The binder, a nanobody, covered a patch on the bacterial ribosome assembly RNA-binding protein YhbY formed by two helices and nearby loops. On this surface, leucines lay among acidic and basic side chains.

The target sequence was: MDELEGFQRRHLRSLAHPLRPVVMIGKEGLTEAVLAKTDQELLAHELIKVRFGDWKEEKRALLAEMAEKLLAEVVGVVGHVGILFRQNREPKKRKIRVPARPRAQAGRAGGGGGAGS

The starting nanobody was: EVQLVESGGGLVQAGDSLRLSCTASGRTLSNYYVAWFRQAPGKEREFVSVIKPSDGSTDYADSVRGRFSISADSAKNTVYLQMNSLKPEDTAVYYCAVIPAIGPRDYRESDVYYHWGQGTQVTVSS

Predicted starting complex, target first:
């Protein structure tokens, strides 16, 4: 899967800053119910925050597993909160713009593509 | 990163059989609905079959029901499409694709699929 570029992550993190976590990961970890809730929140909002308890070492691994199972991208981790992004496949349902991914290599490397985040 | 690799395509005669494979690297296919779609020249990509490897449930397009069979081998992280009684109208590039296997999904709609293989050509001559 294509990973987000650094400028795209910075842009998405900026958009995520005022959001509240909508998914909570408890002691039981990534239960089926947690994954189903996360999927629903990604479908509804595309960009979401997930709160973890005190598993600092495991939170990045758990977040990666969530992203894998849900075909989402990890945008970042701030404290005990992970940020996930999954753009809706249907253009009419998209809510979050991601700064342009070049269809060719030309524009992205030239430095004009950053959102300024 | 996830990659889906289709294989098993080729040139066959009407009435022949082929078995297509879809193998994922770095990801466990049992996490997903795994579907086959096909695209003939000048046509839109159309649904062929889907499997949910976690419970073995399957579905088929009417045009292939009874001739094609989809299955999964979780140990090999591979989904198969057994295509029997092939017809010239089955000629297409066949793609595998995945979406999360969480809750109900509109798995017949190609626009909801997040990851696609590069495809494998199946050509059925008369």
């Amino acid at each position: 899967m294509d990973e987000l570029e650094g400028f795209q992550r910075r842009h998405l993190r900026s958009l995520a800053h005022p959001l509240r976590p909508v998914v909570m990961i408890g002691k039981e970890g990534l239960t089926e119910a947690v994954l189903a809730k996360t999927d629903q929140e990604l479908l509804a909002h595309e960009l979401i925050k997930v709160r973890f308890g005190d598993w600092k070492e495991e939170k990045r691994a758990l977040l990666a597993e969530m992203a894998e199972k849900l075909l989402a991208e990890v945008v970042g981790v701030v404290g005990h909160v992970g940020i996930l992004f999954r753009q809706n496949r249907e253009p009419k349902k998209r809510k979050i713009r991601v700064p342009a991914r070049p269809r060719a290599q030309a524009g992205r490397a030239g430095g004009g593509g950053g959102a300024g985040s | 990163e996830v990659q889906l690799v289709e294989s098993g395509g080729g040139l066959v005669q009407a009435g022949d059989s082929l078995r297509l494979s879809c193998t994922a690297s770095g990801r466990t296919l049992s996490n997903y609905y795994v579907a086959w779609f096909r695209q003939a020249p000048g046509k839109e990509r159309e649904f062929v079959s889907v499997i949910k490897p976690s419970d073995g449930s399957t579905d088929y397009a009417d045009s292939v029901r009874g001739r094609f069979s989809i299955s999964a081998d979780s140990a090999k992280n591979t989904v198969y499409l057994q295509m029997n009684s092939l017809k010239p109208e089955d000629t297409a590039v066949y793609y595998c694709a995945v979406i999360p296997a969480i809750g109900p999904r509109d798995y017949r709609e190609s626009d909801v699929y997040y990851h696609w293989g590069q495809g494998t050509q199946v050509t059925v001559s008369s």

At the start, the binder's CDR1 loop met target E68 and K69 at the end of one helix, while CDR3 reached L35, A36 and D39 on the other. Both loops touched target L71. All structures and outcomes described here were predicted by computation, and none was measured. Each trial made substitutions in the working design, meaning the best design up to that point.

## Trial 1: N31W and I102V

Binder N31 in CDR1 only grazed target E68 and K69, while I102 in CDR3 rested on L35, A36 and D39. With N31W and I102V, the design came out ahead in the prediction and became the working design. W31 lay against target K69, and V102 against D39 and L70. The broad indole ring may have covered the lysine's hydrocarbon stem, although neither substitution was tested alone.

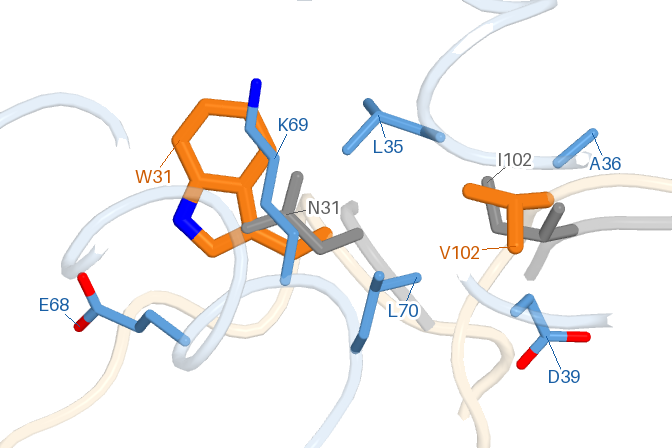
N31W and I102V near target L35, A36, D39 and E68 to L70, with old side chains gray, new ones orange and target residues blue. Dashes in these pictures mark polar contacts in a single prediction; the text follows the consensus of the predictions, so the two can differ.

## Trial 2: W31K

W31K put a lysine in place of the tryptophan lying on target K69. The variant fell far behind in the prediction and was dropped. It could not be placed on the target with confidence. Plausibly, it had both lost the ring's packing and brought a positive charge close to another.

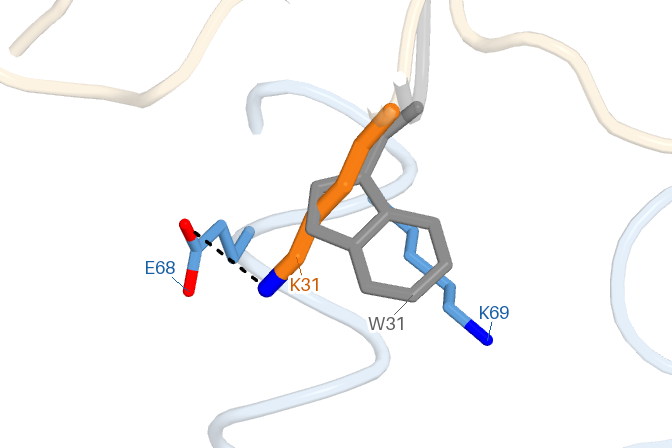
W31K beside target E68 and K69.

## Trial 3: H115Q

H115Q changed a CDR3 histidine that leaned on target L71. The prediction came out about level, so the working design kept H115. Glutamine touched the same leucine, suggesting that this contact did not require the histidine ring.

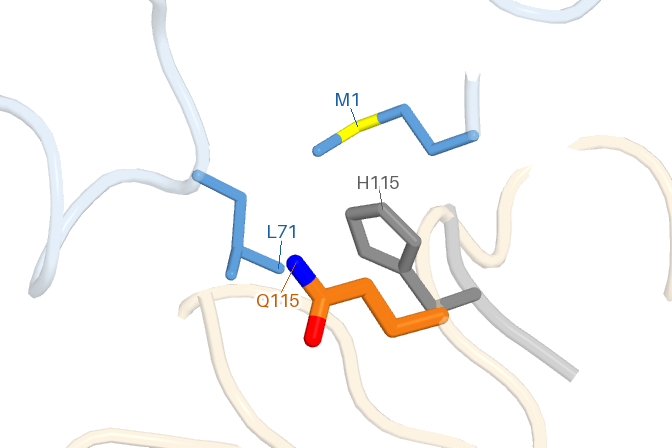
H115Q with target M1 and L71.

## Trial 4: R105I

R105I replaced a CDR3 arginine that formed a salt bridge with target D39 while sitting near the positive R86. This design came out behind in the prediction, and R105 stayed. Isoleucine found no lasting contact with the target. The long reach to D39 was probably worth more than any repulsion from R86 cost.

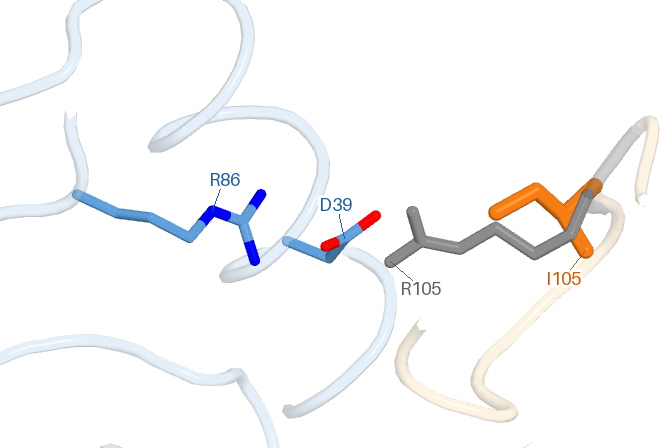
R105I with target D39 and R86.

## Trial 5: R27P and Y32R

R27P and Y32R both altered CDR1. Binder R27 had formed a salt bridge with target E68, and Y32 had hydrogen-bonded to that residue's backbone while touching K69 and L71. The pair landed far behind in the prediction and was discarded. No reliable bound arrangement emerged. Proline may have distorted the loop, or arginine may have been unwelcome near target K69, but the effects could not be separated.

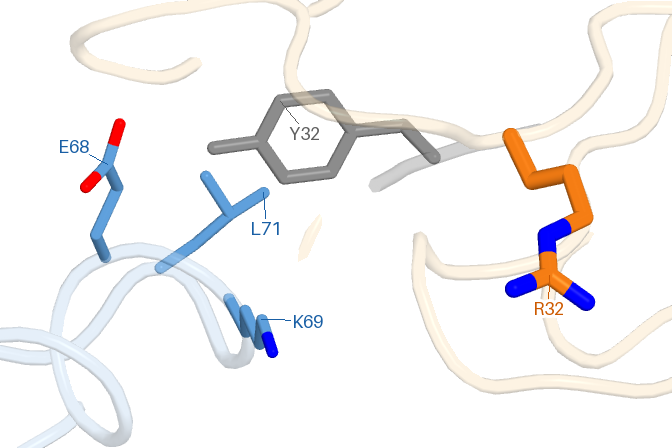
Y32R near target E68, K69 and L71.

## Trial 6: Y32F

Y32F removed only the hydroxyl from the tyrosine that bonded to the backbone of target E68 and touched K69 and L71. In the prediction it came out behind, leaving the working design unchanged. F32 retained only the L71 contact, while binder V102 picked up target L35. The likely cost was a hydrogen bond lost with nothing to replace it.

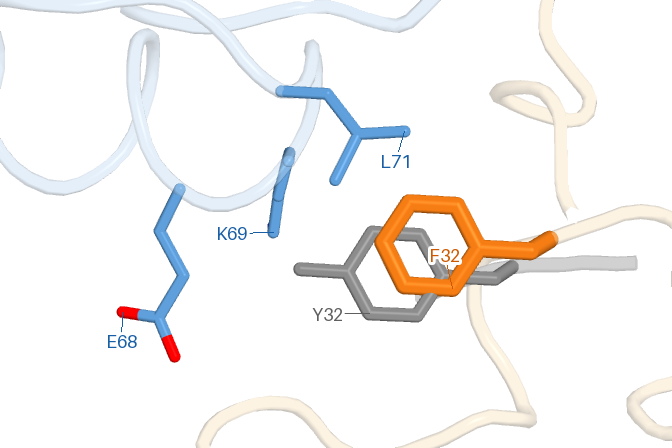
Y32F near target E68, K69 and L71.

## Trial 7: W31D and G103L

W31D replaced the ring on target K69, and G103L enlarged a CDR3 glycine that just brushed A36. Together they came out far behind in the prediction, and neither was kept. The binder's position on the target became uncertain. Lost tryptophan packing, a negative charge near target E68 or crowding by the leucine could each have contributed.

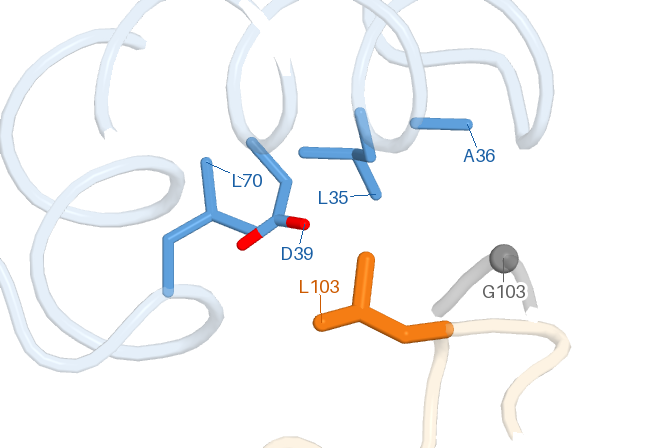
G103L with target L35, A36, D39 and L70.

## Trial 8: I99M

I99M changed a CDR3 residue in only marginal contact with target L71. It came out ahead in the prediction and entered the working design. Methionine's contact was just as marginal, so it did not explain the gain. Elsewhere, binder W31 gained packing against target E68 and binder V98 against L71, while Y114 lost its hydrogen bond to target R86. The unbranched side chain may have let the loops settle differently.

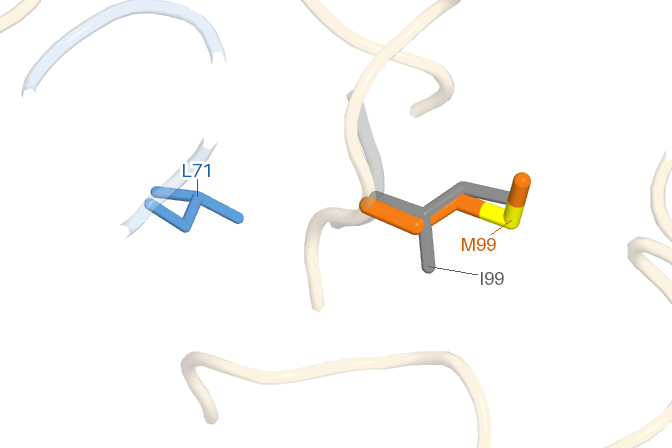
I99M beside target L71.

## Trial 9: R27N, Y32L and Y114L

This trial combined R27N and Y32L in CDR1 with Y114L in CDR3. R27 had rested on target E68, Y32 had bonded to the E68 backbone and touched K69 and L71, and Y114 had spanned L71, R86 and R89. The prediction put the combination ahead, and all three were carried forward.

N27 now made the hydrogen bond to the target E68 backbone and packed against E68 and L71. Both new leucines touched target L71, with L114 also reaching R86. Binder T28 took over from W31 against E68, and Y113 lost a backbone hydrogen bond to target R89. Asparagine may have supplied the bond that Y32F had left missing, though no single substitution could be credited.

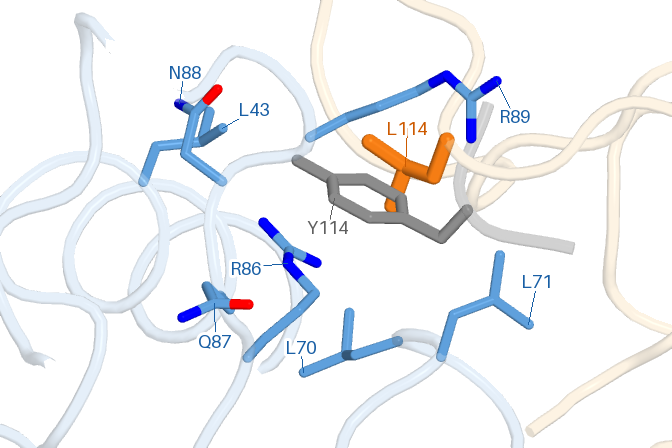
Y114L among target L43, L70, L71 and R86 to R89.

## Trial 10: A101G and P104S

A101G and P104S altered two CDR3 residues with no consistent target contact. The result was roughly a tie in the prediction, and neither was adopted. G101 grazed target K69, S104 remained free of steady contacts, and binder V102 traded D39 and L70 for L35. The loop seemed to tolerate extra flexibility here without profiting from it.

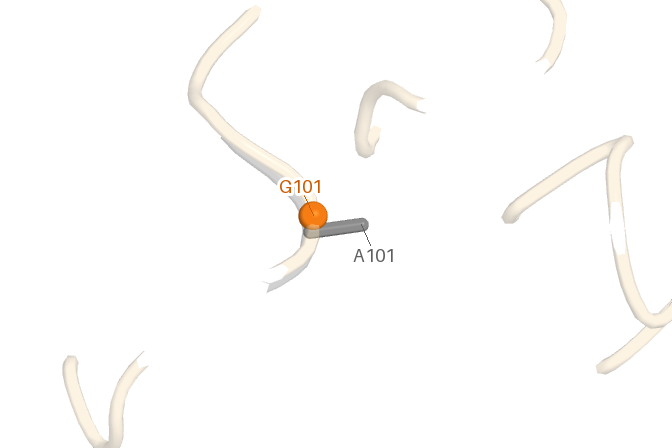
A101G, with no target residue near enough to be drawn.

## Trial 11: V98W and H115I

V98W and H115I changed two CDR3 residues that both pressed on target L71. The design came out far behind in the prediction and was set aside. W98 had no stable target contact, I115 scarcely reached L71, and binder N27 lost its packing on E68. A new salt bridge from binder D111 to target K93 did not compensate. Tryptophan may have been too bulky, but isoleucine could have shared the blame.

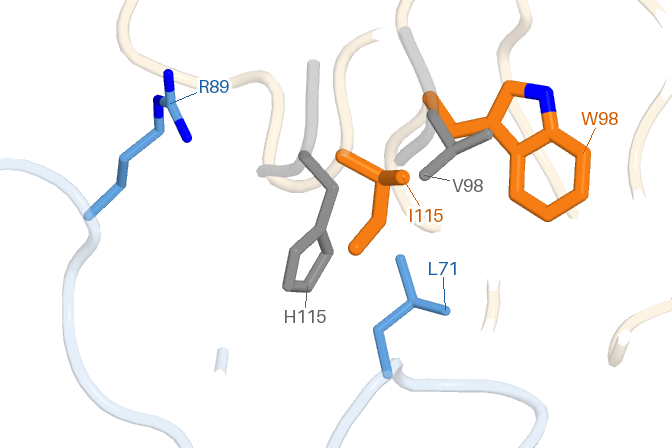
V98W and H115I with target L71 and R89.

## Trial 12: Y33R, V98I and A101G

Of the residues changed by Y33R, V98I and A101G, only V98 had a steady target partner, L71. The trio came out about even in the prediction, so the working design stood. I98 kept that contact, R33 in CDR1 found no lasting one, and G101 brushed target K69. Binder V102 again moved from target D39 and L70 to L35. Preserved packing on L71 may explain why so little changed.

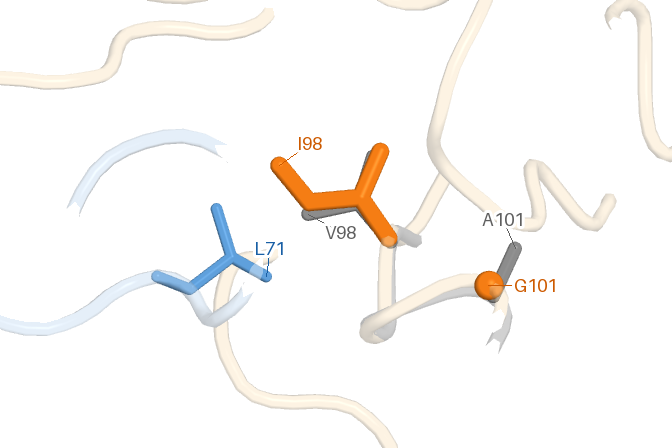
V98I and A101G with target L71.

## Trial 13: V98I

V98I alone added one carbon to the valine lying against target L71. It came out neither ahead nor behind in the prediction, and valine was retained. Isoleucine made the same contact, which suggested room for a slightly larger aliphatic side chain but no reward for it.

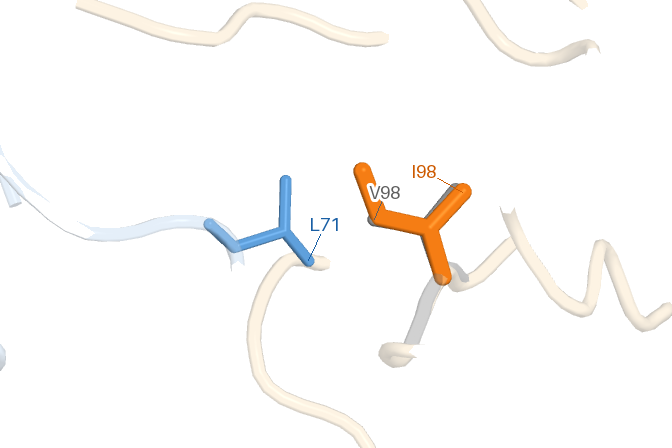
V98I beside target L71.

## Trial 14: P100V

P100V replaced the CDR3 proline seated on target L70 and L71. The prediction placed it far behind, and P100 stayed. Valine still touched both leucines, so those contacts did not explain the loss. Among other shifts, binder T28 left target E68, and binder E1 and D111 approached the like charges of target D2 and E90. Proline's constrained backbone may have held the loop in a shape that valine could not maintain.

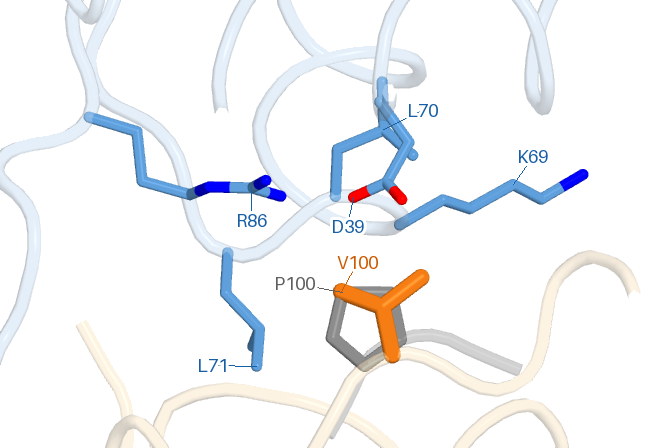
P100V among target D39, K69, L70, L71 and R86.

## Trial 15: Y113Q and H115W

Y113Q and H115W changed the end of CDR3, where Y113 skimmed target R89 and H115 touched L71. The pair finished about level in the prediction and was not taken up. Q113 met target L43 and hydrogen-bonded to N88, while W115 covered L71, R86 and R89. However, binder L114 and W116 lost their contacts with the residues W115 now covered, so gains and losses probably cancelled.

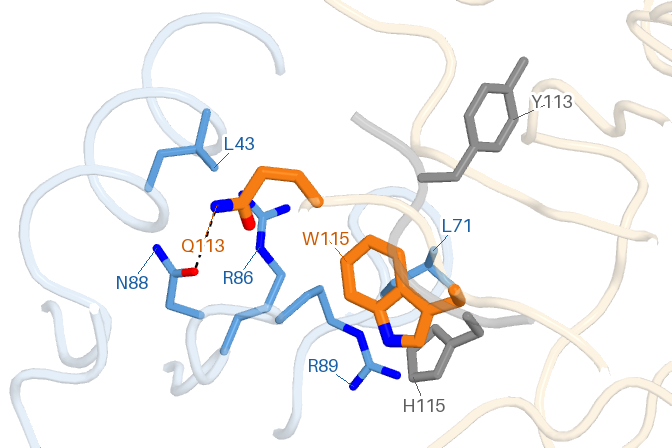
Y113Q and H115W with target L43, L71, R86, N88 and R89.

## Trial 16: L32E and L114P

L32E and L114P replaced two binder leucines on target L71, the second of which also touched R86. This variant came out far behind in the prediction and was rejected. No dependable model of the complex resulted. Burying a carboxylate against leucine is generally costly, and proline could have disturbed the CDR3 backbone, so either might have been responsible.

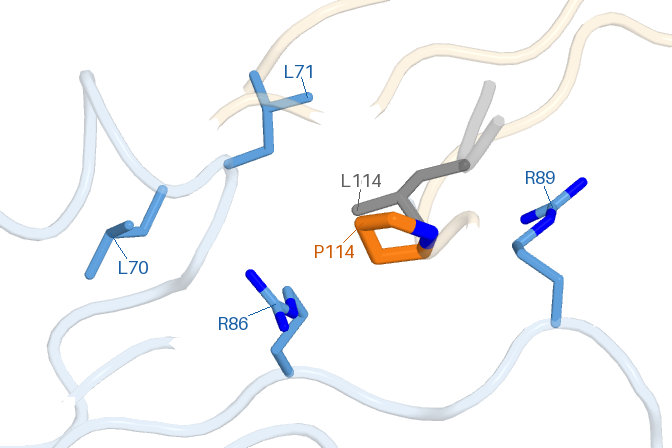
L114P near target L70, L71, R86 and R89.

## Trial 17: Y33R

Y33R on its own changed a CDR1 tyrosine that had no regular partner on the target. The prediction was essentially unchanged, and tyrosine remained. Arginine found no partner either, although binder T28 left target E68 and V102 exchanged L70 for L35. Position 33 appeared to lie outside the interface.

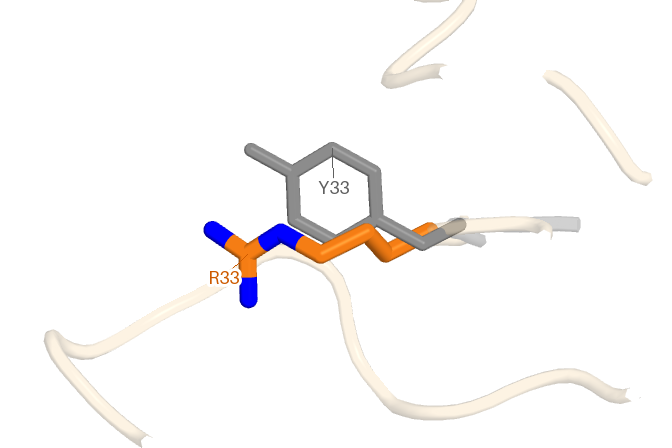
Y33R, with no target residue close enough to show.

## Trial 18: P100Y

P100Y put an aromatic side chain where proline rested on target L70 and L71. It came out far behind in the prediction and was not kept. The binder had no convincing placement on the target. As with valine, losing proline's backbone constraint was a likely cause, perhaps compounded by tyrosine's bulk.

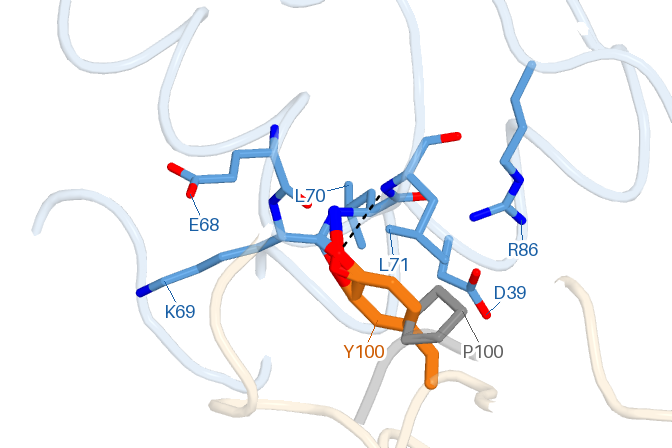
P100Y among target D39, E68 to L71 and R86.

## The resulting design

The best design overall was the working design from trial 9, carrying R27N, N31W, Y32L, I99M, I102V and Y114L. It came out far ahead of the start in the prediction, and its interface was modelled with confidence.

Its sequence was: EVQLVESGGGLVQAGDSLRLSCTASGNTLSWLYVAWFRQAPGKEREFVSVIKPSDGSTDYADSVRGRFSISADSAKNTVYLQMNSLKPEDTAVYYCAVMPAVGPRDYRESDVYLHWGQGTQVTVSS

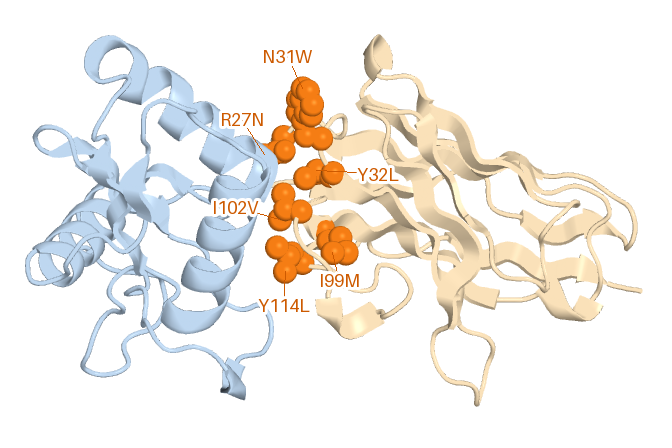
The whole final complex, with the target pale blue, the binder pale orange and side chains that differ from the start as orange spheres.

## What the predictions favored

The predictions favored close packing around target L71, supplied by binder N27, L32, V98, P100, L114 and H115. Position 100 called for proline, since both replacements fell far behind. Position 98 accepted valine or isoleucine, and 115 accepted histidine or glutamine. Leucines at 32 and 114 served well alongside N27, and methionine was preferred to isoleucine at 99, probably for indirect reasons.

Around that core, the favored designs kept a hydrogen bond to the backbone of target E68, from either Y32 or N27, and a salt bridge from R105 to target D39. They also carried tryptophan at 31 against target K69 and a small hydrophobic residue at 102 between the helices.

The predictions argued against lysine at 31, trading R105 for isoleucine, or removing the E68 hydrogen bond without another donor. Proline at 27 or 114, aspartate at 31, charge at 32, bulk at 98 or 103 and isoleucine at 115 were also suspect, although each fell behind only in combination with another substitution.